# Design review: a nanobody against a Peptidase A2 domain-containing protein

Target, Peptidase A2 domain-containing protein (possibly one domain of it): MRFPYQRDRSSLFGEIYRPVVEFEVHVNGGWIPIVAILDSGADITLLPKSFLDAFGFEPRKEEVKEVRGIGEGRIPVVIKTIRLRLCGVELDAKVAIALVEDVPYLLGREDIFDKFKILFFQARKEVVITPL

Starting nanobody, numbered sequentially: QVQLVESGGGMVQPGGSLRLSCAASGFKFRFYPMSWVRRAPGKGPEWVSSITGALNITLYADSVKGRFTISRDNAKNTLYLQMNSLKPEDTALYYCAKASLGGPHDLTDWGQGTQVTVSS

The two are predicted to dock like this:
Amino acid sequence: MRFPYQRDRSSLFGEIYRPVVEFEVHVNGGWIPIVAILDSGADITLLPKSFLDAFGFEPRKEEVKEVRGIGEGRIPVVIKTIRLRLCGVELDAKVAIALVEDVPYLLGREDIFDKFKILFFQARKEVVITPL
Amino acid sequence: QVQLVESGGGMVQPGGSLRLSCAASGFKFRFYPMSWVRRAPGKGPEWVSSITGALNITLYADSVKGRFTISRDNAKNTLYLQMNSLKPEDTALYYCAKASLGGPHDLTDWGQGTQVTVSS
């Protein structure tokens, strides 16, 4: 499946183009639309705090872990397994849901990248994702 | 091309209500989080509210919690803001915005805005 890069905003550069993918997550017996930046540098998928409510998760203190970004401090998260559908493939994936809202939407490697051939075609501003 | 067109602004007395609408086109609306942002006279932009795609998970600035309700109709590609118990400090130009995936405070696209004026 082909995803054109999406125009977005960076605090550093203003207007930029990012490799964004469109997929679905399963919640309460239904599939909901989700977008994220496809990030091969992310060990795990990262979603903002508002997704705790979306998935119905109530975090406990002992469940809180920290995820380190490159050049950044630590982000408090809870790790949960969700069912998602990407390019027609349903799979279970561990995701990090942050305890703060001010984080990017990232689709990371854990449980996901091994299922696909992924081509970042920066010069054409497109990503191609093919099930294996 | 992304287009966002706000409507429903106007003049209202304190304590009154207005409903803002935003017609969206040029992108797969149901996939993207959306925001309302306002700009009061002589001030910079202020984030008001955000809503996720199909699940209607909502976030509000403290100044509007309990008074404003954000909603969306994905079949009509339309974003809404129901504003109740309006105060003079709510007077602003209200923008519908497609939120950045790099953080909720930045906008990728916005409309021309609709004016809300709350005065006696």

All structures and changes in binding described here were computed, not measured.

## CDR2 and the middle of CDR3

The first variant put arginine in place of Ile57 in CDR2 and leucine in place of Gly102 in CDR3. Its predicted affinity came out ahead of the starting design's. Ile57 had rested against the target's helical Ser50 and Ala54, and arginine kept only Ser50. Gly102 had merely grazed the target, whereas leucine packed against target Pro104. That added nonpolar contact may have outweighed losses elsewhere, including a hydrogen bond from binder Ser100 to target Asp8, but neither mutation was tested alone. Both were carried forward as the running best.

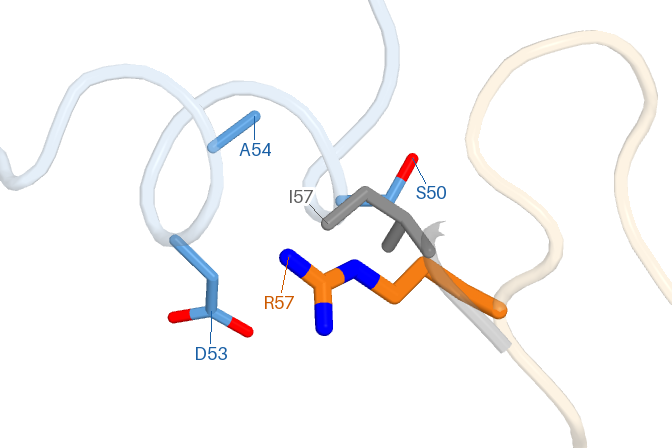
Arginine (orange) in place of Ile57 (gray), with target Ser50, Asp53 and Ala54 in blue. Dashes in these pictures mark polar contacts in a single prediction; the description keeps to bonds found in a majority of the models.

Phenylalanine in place of Leu101 in CDR3 appeared highly detrimental to predicted binding. The leucine had nestled among target Val20, Val35, Ala36, Ile37 and Tyr105, a hydrophobic patch of strand residues, while its backbone hydrogen-bonded to that of Tyr105. With phenylalanine, the nanobody could not be placed reliably. The patch probably required a particular shape as well as a nonpolar side chain.

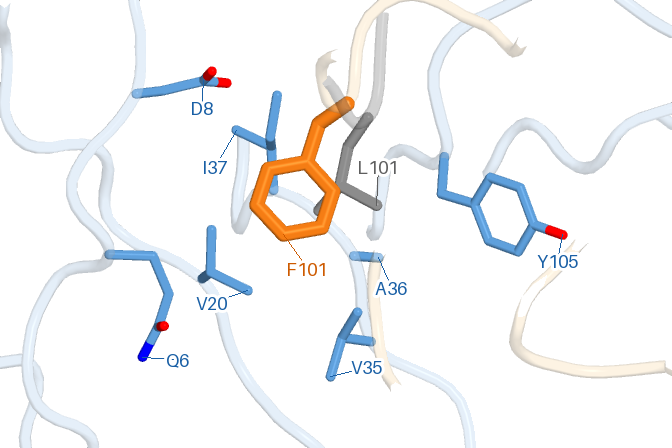
Phenylalanine in place of Leu101, with target residues including Val20, Val35, Ile37 and Tyr105.

Glutamine in place of Leu101, with alanine in place of Gly103, gave a computed outcome that was strongly negative for binding. No dependable binding pose emerged. Glutamine would bring a polar amide to the hydrophobic patch, a plausible cost. However, Gly103, which only brushed target Asp102 and Val103, might have allowed a loop conformation that alanine disfavored.

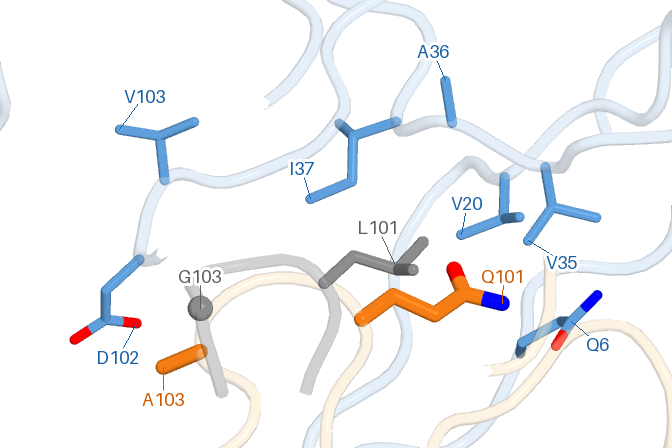
Glutamine in place of Leu101 and alanine in place of Gly103, with target residues including Val20, Ile37, Asp102 and Val103.

## Around target Pro33 and Val35

Relative to the running best, tryptophan in place of Ala54 in CDR2 and serine in place of Asp109 in CDR3 weakened the modelled association. Tryptophan packed against target Ile32 and Pro33, which alanine had scarcely reached, and neither residue at binder position 109 held a steady contact. The contacts did not explain the decline.

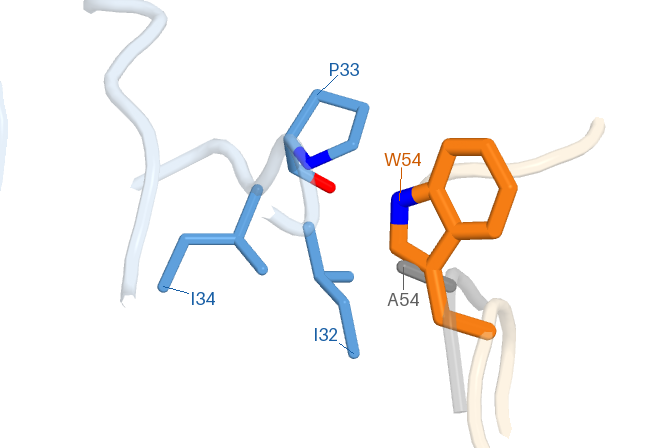
Tryptophan in place of binder Ala54, with target Ile32, Pro33 and Ile34.

With leucine in place of Phe31 in CDR1 and phenylalanine in place of Leu101, predicted affinity came out far behind the running best. Phe31 had lain across target Glu22, Pro33, Ile34 and Val35, but the variant gave no trustworthy pose for comparison. Phenylalanine at 101 had already done this alone, so the effect of losing the CDR1 ring remained unknown.

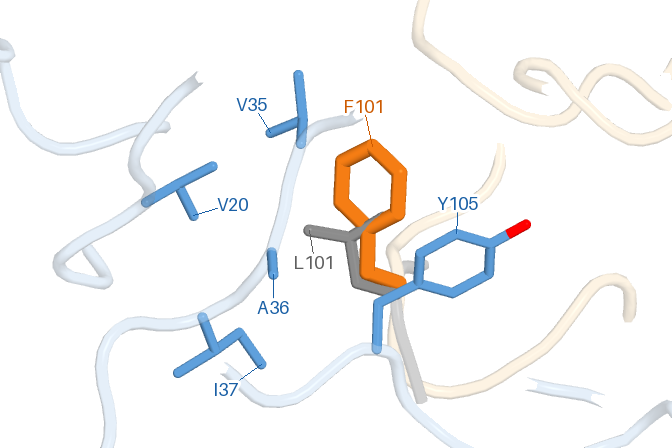
Phenylalanine in place of Leu101, with target Val20, Val35, Ala36, Ile37 and Tyr105.

## CDR3 beside target Arg9 and the acidic loop

Asparagine in place of Asp109 appeared inconsequential for predicted binding. Aspartate had no stable partner in the running best, and asparagine only skimmed target Arg9. The negative charge seemed to matter little here, and the mutation was not kept.

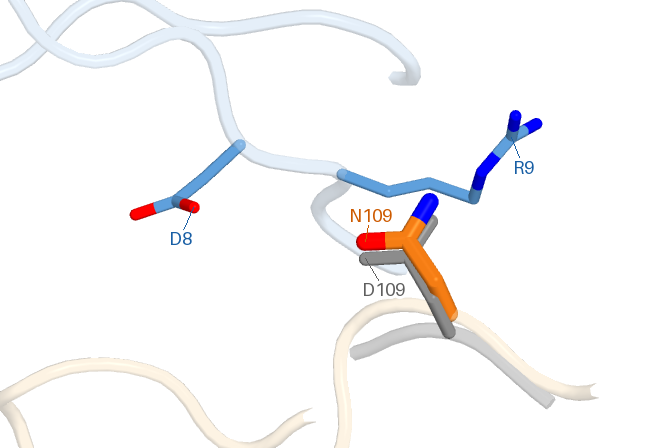
Asparagine in place of Asp109, with target Asp8 and Arg9.

For isoleucine in place of the binder's Pro104, the computed outcome was strongly positive for binding. Both residues packed against Glu101 and Asp102 in a target loop, but isoleucine added a hydrogen bond from its backbone to Asp102. Proline lacks a backbone NH and restricts the chain, so replacing it probably supplied a donor and let CDR3 settle. The backbones of binder His105 and Thr108 also gained hydrogen bonds, to target Asp102 and Arg9 respectively. This variant became the running best.

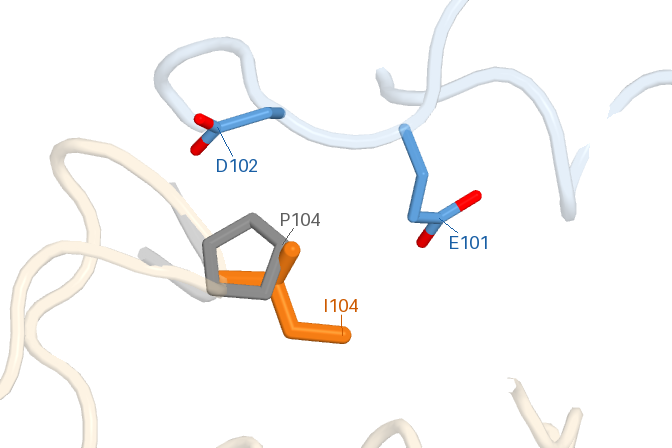
Isoleucine in place of binder Pro104, with target Glu101 and Asp102.

The next variant combined methionine in place of Arg30, methionine in place of Leu55 and arginine in place of Ile104. Together they greatly weakened the predicted association. Binder position 30 still hardly met target Pro33, while Met55 retained target Ser50, Phe51 and Ala54 and added Ile32. Arg104 kept the backbone bond to target Asp102 but lost the packing against Glu101, and formed no salt bridge with either acid. That loss may have contributed, though it was not isolated.

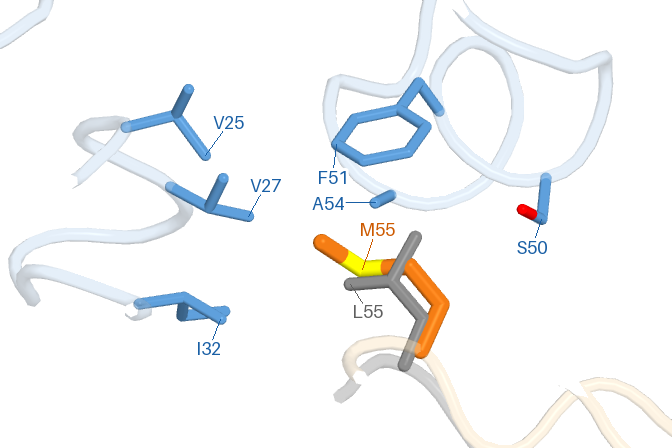
Methionine in place of Leu55, with target residues including Ile32, Ser50, Phe51 and Ala54.

## The hydrophobic patch on the strands

With tyrosine in place of Leu101, expected affinity fell far behind the running best. The backbone bond to target Tyr105 survived, as did contact with Val20 and Ile37. The side chain, however, left target Val35, Ala36 and Tyr105, reaching Gln6 and Arg18 and hydrogen-bonding to Asp8. The longer, more polar residue apparently fitted the patch poorly, and its new hydrogen bond did not compensate.

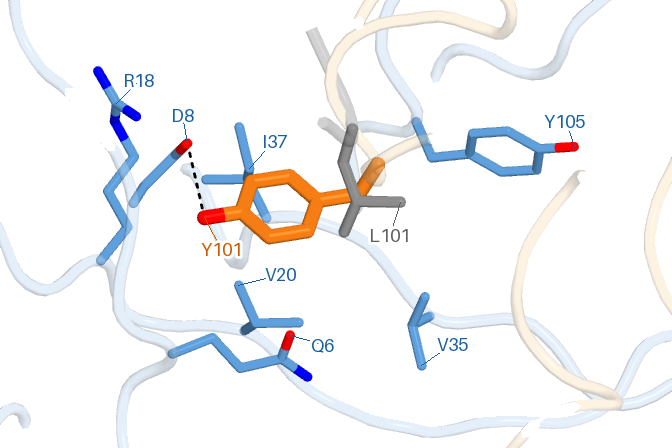
Tyrosine in place of Leu101, with target residues including Gln6, Asp8, Arg18, Val20 and Ile37.

Isoleucine in place of Leu101, methionine in place of Leu102 and leucine in place of Ile104 together appeared very detrimental to modelled binding. Ile101 kept all of leucine's partners, and Met102 added target Pro104 to Arg18 and Ile37. Leu104 kept its backbone bond to target Asp102 but stopped packing against it, and binder Leu59 lost target Glu101. These modest shifts did not readily explain so large a drop, though altered side-chain branching may have spoiled the fit.

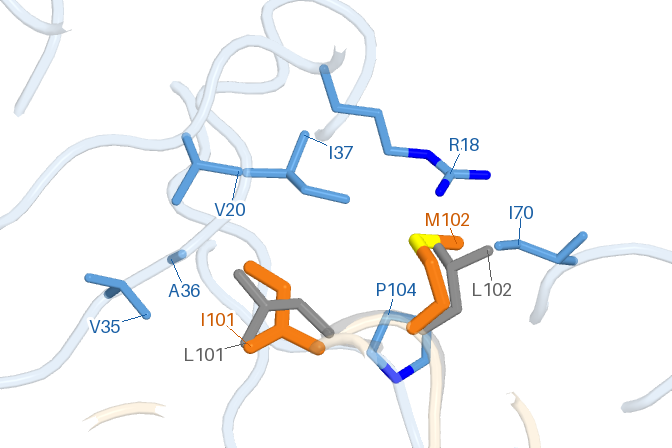
Isoleucine in place of Leu101 and methionine in place of Leu102, with target residues including Arg18, Val35, Ile37 and Pro104.

## The target helix and the outer strand contacts

Tyrosine in place of Lys28, tyrosine in place of Leu55 and asparagine in place of Gly103 gave a sharply negative computed outcome for binding. In the running best, Lys28 had formed a salt bridge with target Glu22, Leu55 had leaned on the target helix, and Gly103 had lain close to the acidic loop. The variant's pose was too uncertain to show which change mattered.

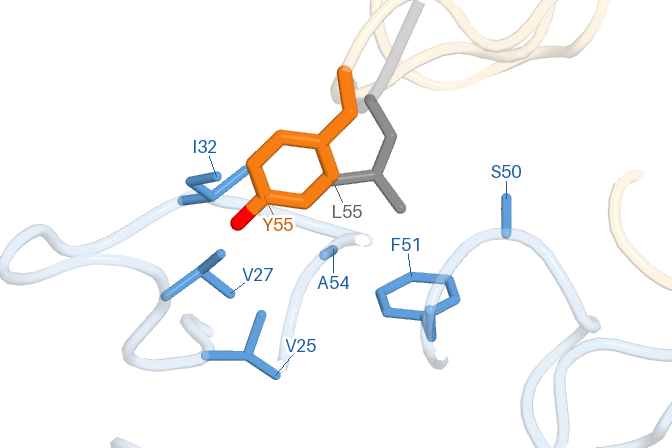
Tyrosine in place of Leu55, overlaid on the earlier design's pose, with target residues including Ile32, Ser50, Phe51 and Ala54.

Relative to the running best, asparagine in place of Lys28, isoleucine in place of Leu55 and tyrosine in place of Asp109 strengthened the predicted association. Asn28 gave up the salt bridge to target Glu22, and Ile55 held the same helix residues as leucine. Tyr109 packed against target Asp8 and Arg9, where aspartate had only grazed Arg9.

Target Asp8 also gained a salt bridge with binder Lys98 and a hydrogen bond with binder Thr108, although Thr108 lost its backbone bond to Arg9. Exchanging a nearby negative charge for a ring plausibly favored this arrangement, but no variant separated the mutations. All three were carried forward.

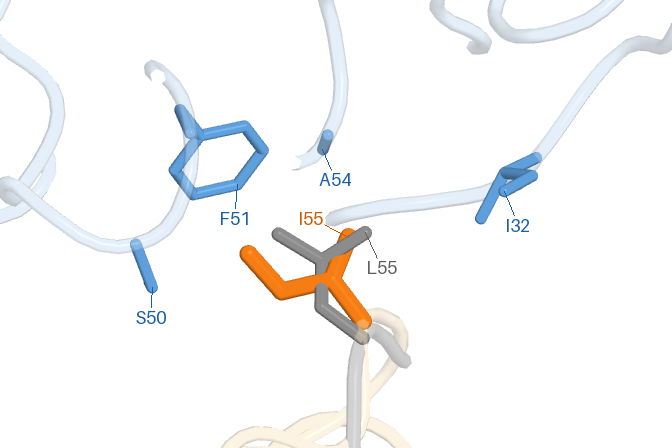
Isoleucine in place of Leu55, with target Ile32, Ser50, Phe51 and Ala54.

A variant with tryptophan in place of Ile55, valine in place of Thr108 and phenylalanine in place of Tyr109 came out behind the running best in predicted affinity. Tryptophan kept the helix contacts and extended to target Val25, Val27 and Ile32. Valine, lacking threonine's hydroxyl, lost the hydrogen bond to target Asp8 and also the contact with Arg9. Phenylalanine traded target Asp8 for Arg7. A looser hold on Asp8 could have been responsible, as could the bulk at position 55.

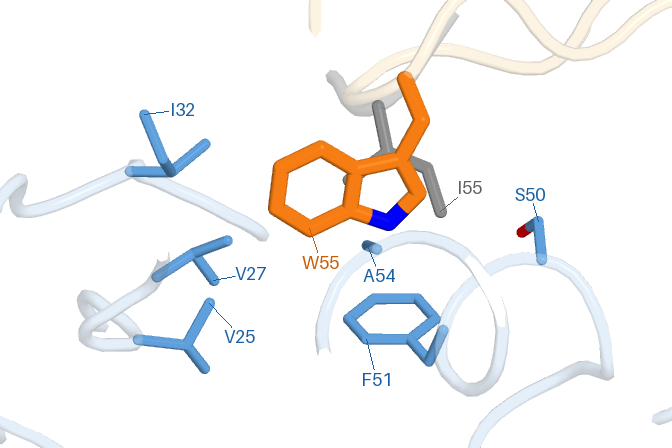
Tryptophan in place of Ile55, with target Val25, Val27, Ile32, Ser50, Phe51 and Ala54.

## Nonpolar contacts from the three CDRs

Valine in place of Phe31, paired with phenylalanine in place of Leu101, appeared severely detrimental to computed binding. The small valine reached only target Val35, giving up Glu22, Pro33 and Ile34. Phe101 could be placed this time, and it kept the backbone bond to target Tyr105 but lost Ala36. Both mutations may have cost packing, although only the one at 101 had been tested alone, in an earlier design.

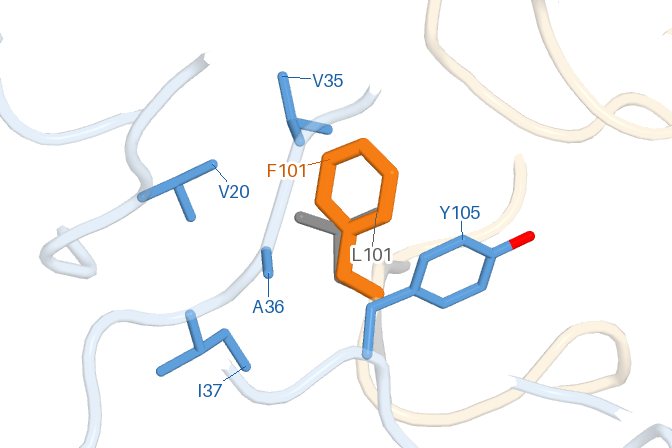
Phenylalanine in place of Leu101, with target Val20, Val35, Ala36, Ile37 and Tyr105.

For tyrosine in place of Ile55, the computed outcome against the running best was negative for binding. Isoleucine had covered target Ser50, Phe51 and Ala54, and tyrosine retained only Ala54. The binder's own Ala54 picked up target Phe51, while binder Arg57 came close to the like charge of target Lys49. Poorer packing on the helix and some repulsion were the likely costs, and the mutation was not kept.

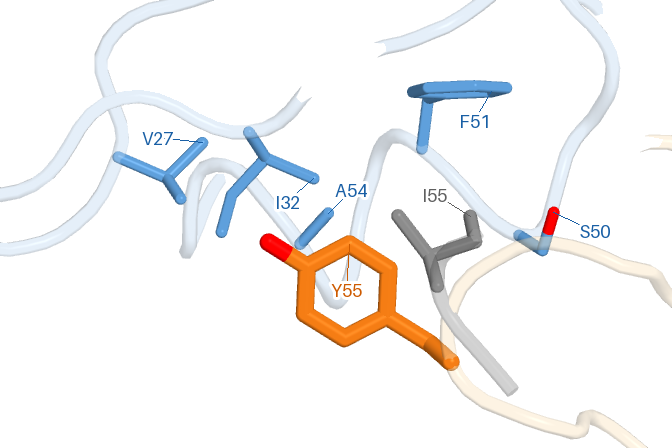
Tyrosine in place of Ile55, with target Val27, Ile32, Ser50, Phe51 and Ala54.

## The interface as a whole

The best design overall carried Asn28, Ile55, Arg57, Leu102, Ile104 and Tyr109. Its predicted binding was far better than that of the start, and its interface was modelled with confidence.

Final nanobody: QVQLVESGGGMVQPGGSLRLSCAASGFNFRFYPMSWVRRAPGKGPEWVSSITGAINRTLYADSVKGRFTISRDNAKNTLYLQMNSLKPEDTALYYCAKASLLGIHDLTYWGQGTQVTVSS

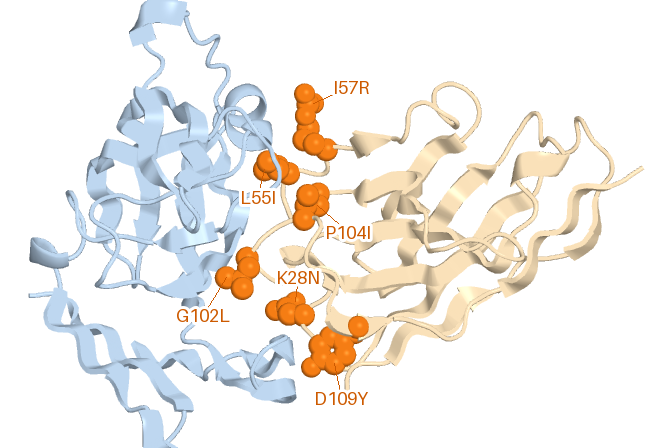
The whole final complex, with the target pale blue, the binder pale orange and the side chains that differ from the start as orange spheres.

The predictions favored leucine at binder position 101, seated among target Val20, Val35, Ala36, Ile37 and Tyr105. They also favored isoleucine at 104, combining nonpolar packing with a backbone able to bond to target Asp102. Single mutations supported both preferences.

With less certainty, they favored a compact aliphatic residue at binder position 55 against the helix, and the ring of binder Phe31 over target Pro33 to Val35. Around target Asp8 and Arg9, the preferred binder arrangement was a positive charge at 98, a hydroxyl at 108 and tyrosine at 109. The salt bridge from binder Lys28 appeared dispensable.

The predictions argued against aromatic rings at 101, proline at 104 and tyrosine at 55. Replacing Phe31 or Gly103 was also unfavorable, but only ever alongside other mutations. Larger side chains that reached more of the target were no guarantee of better predicted binding, and a matching shape seemed to count for more.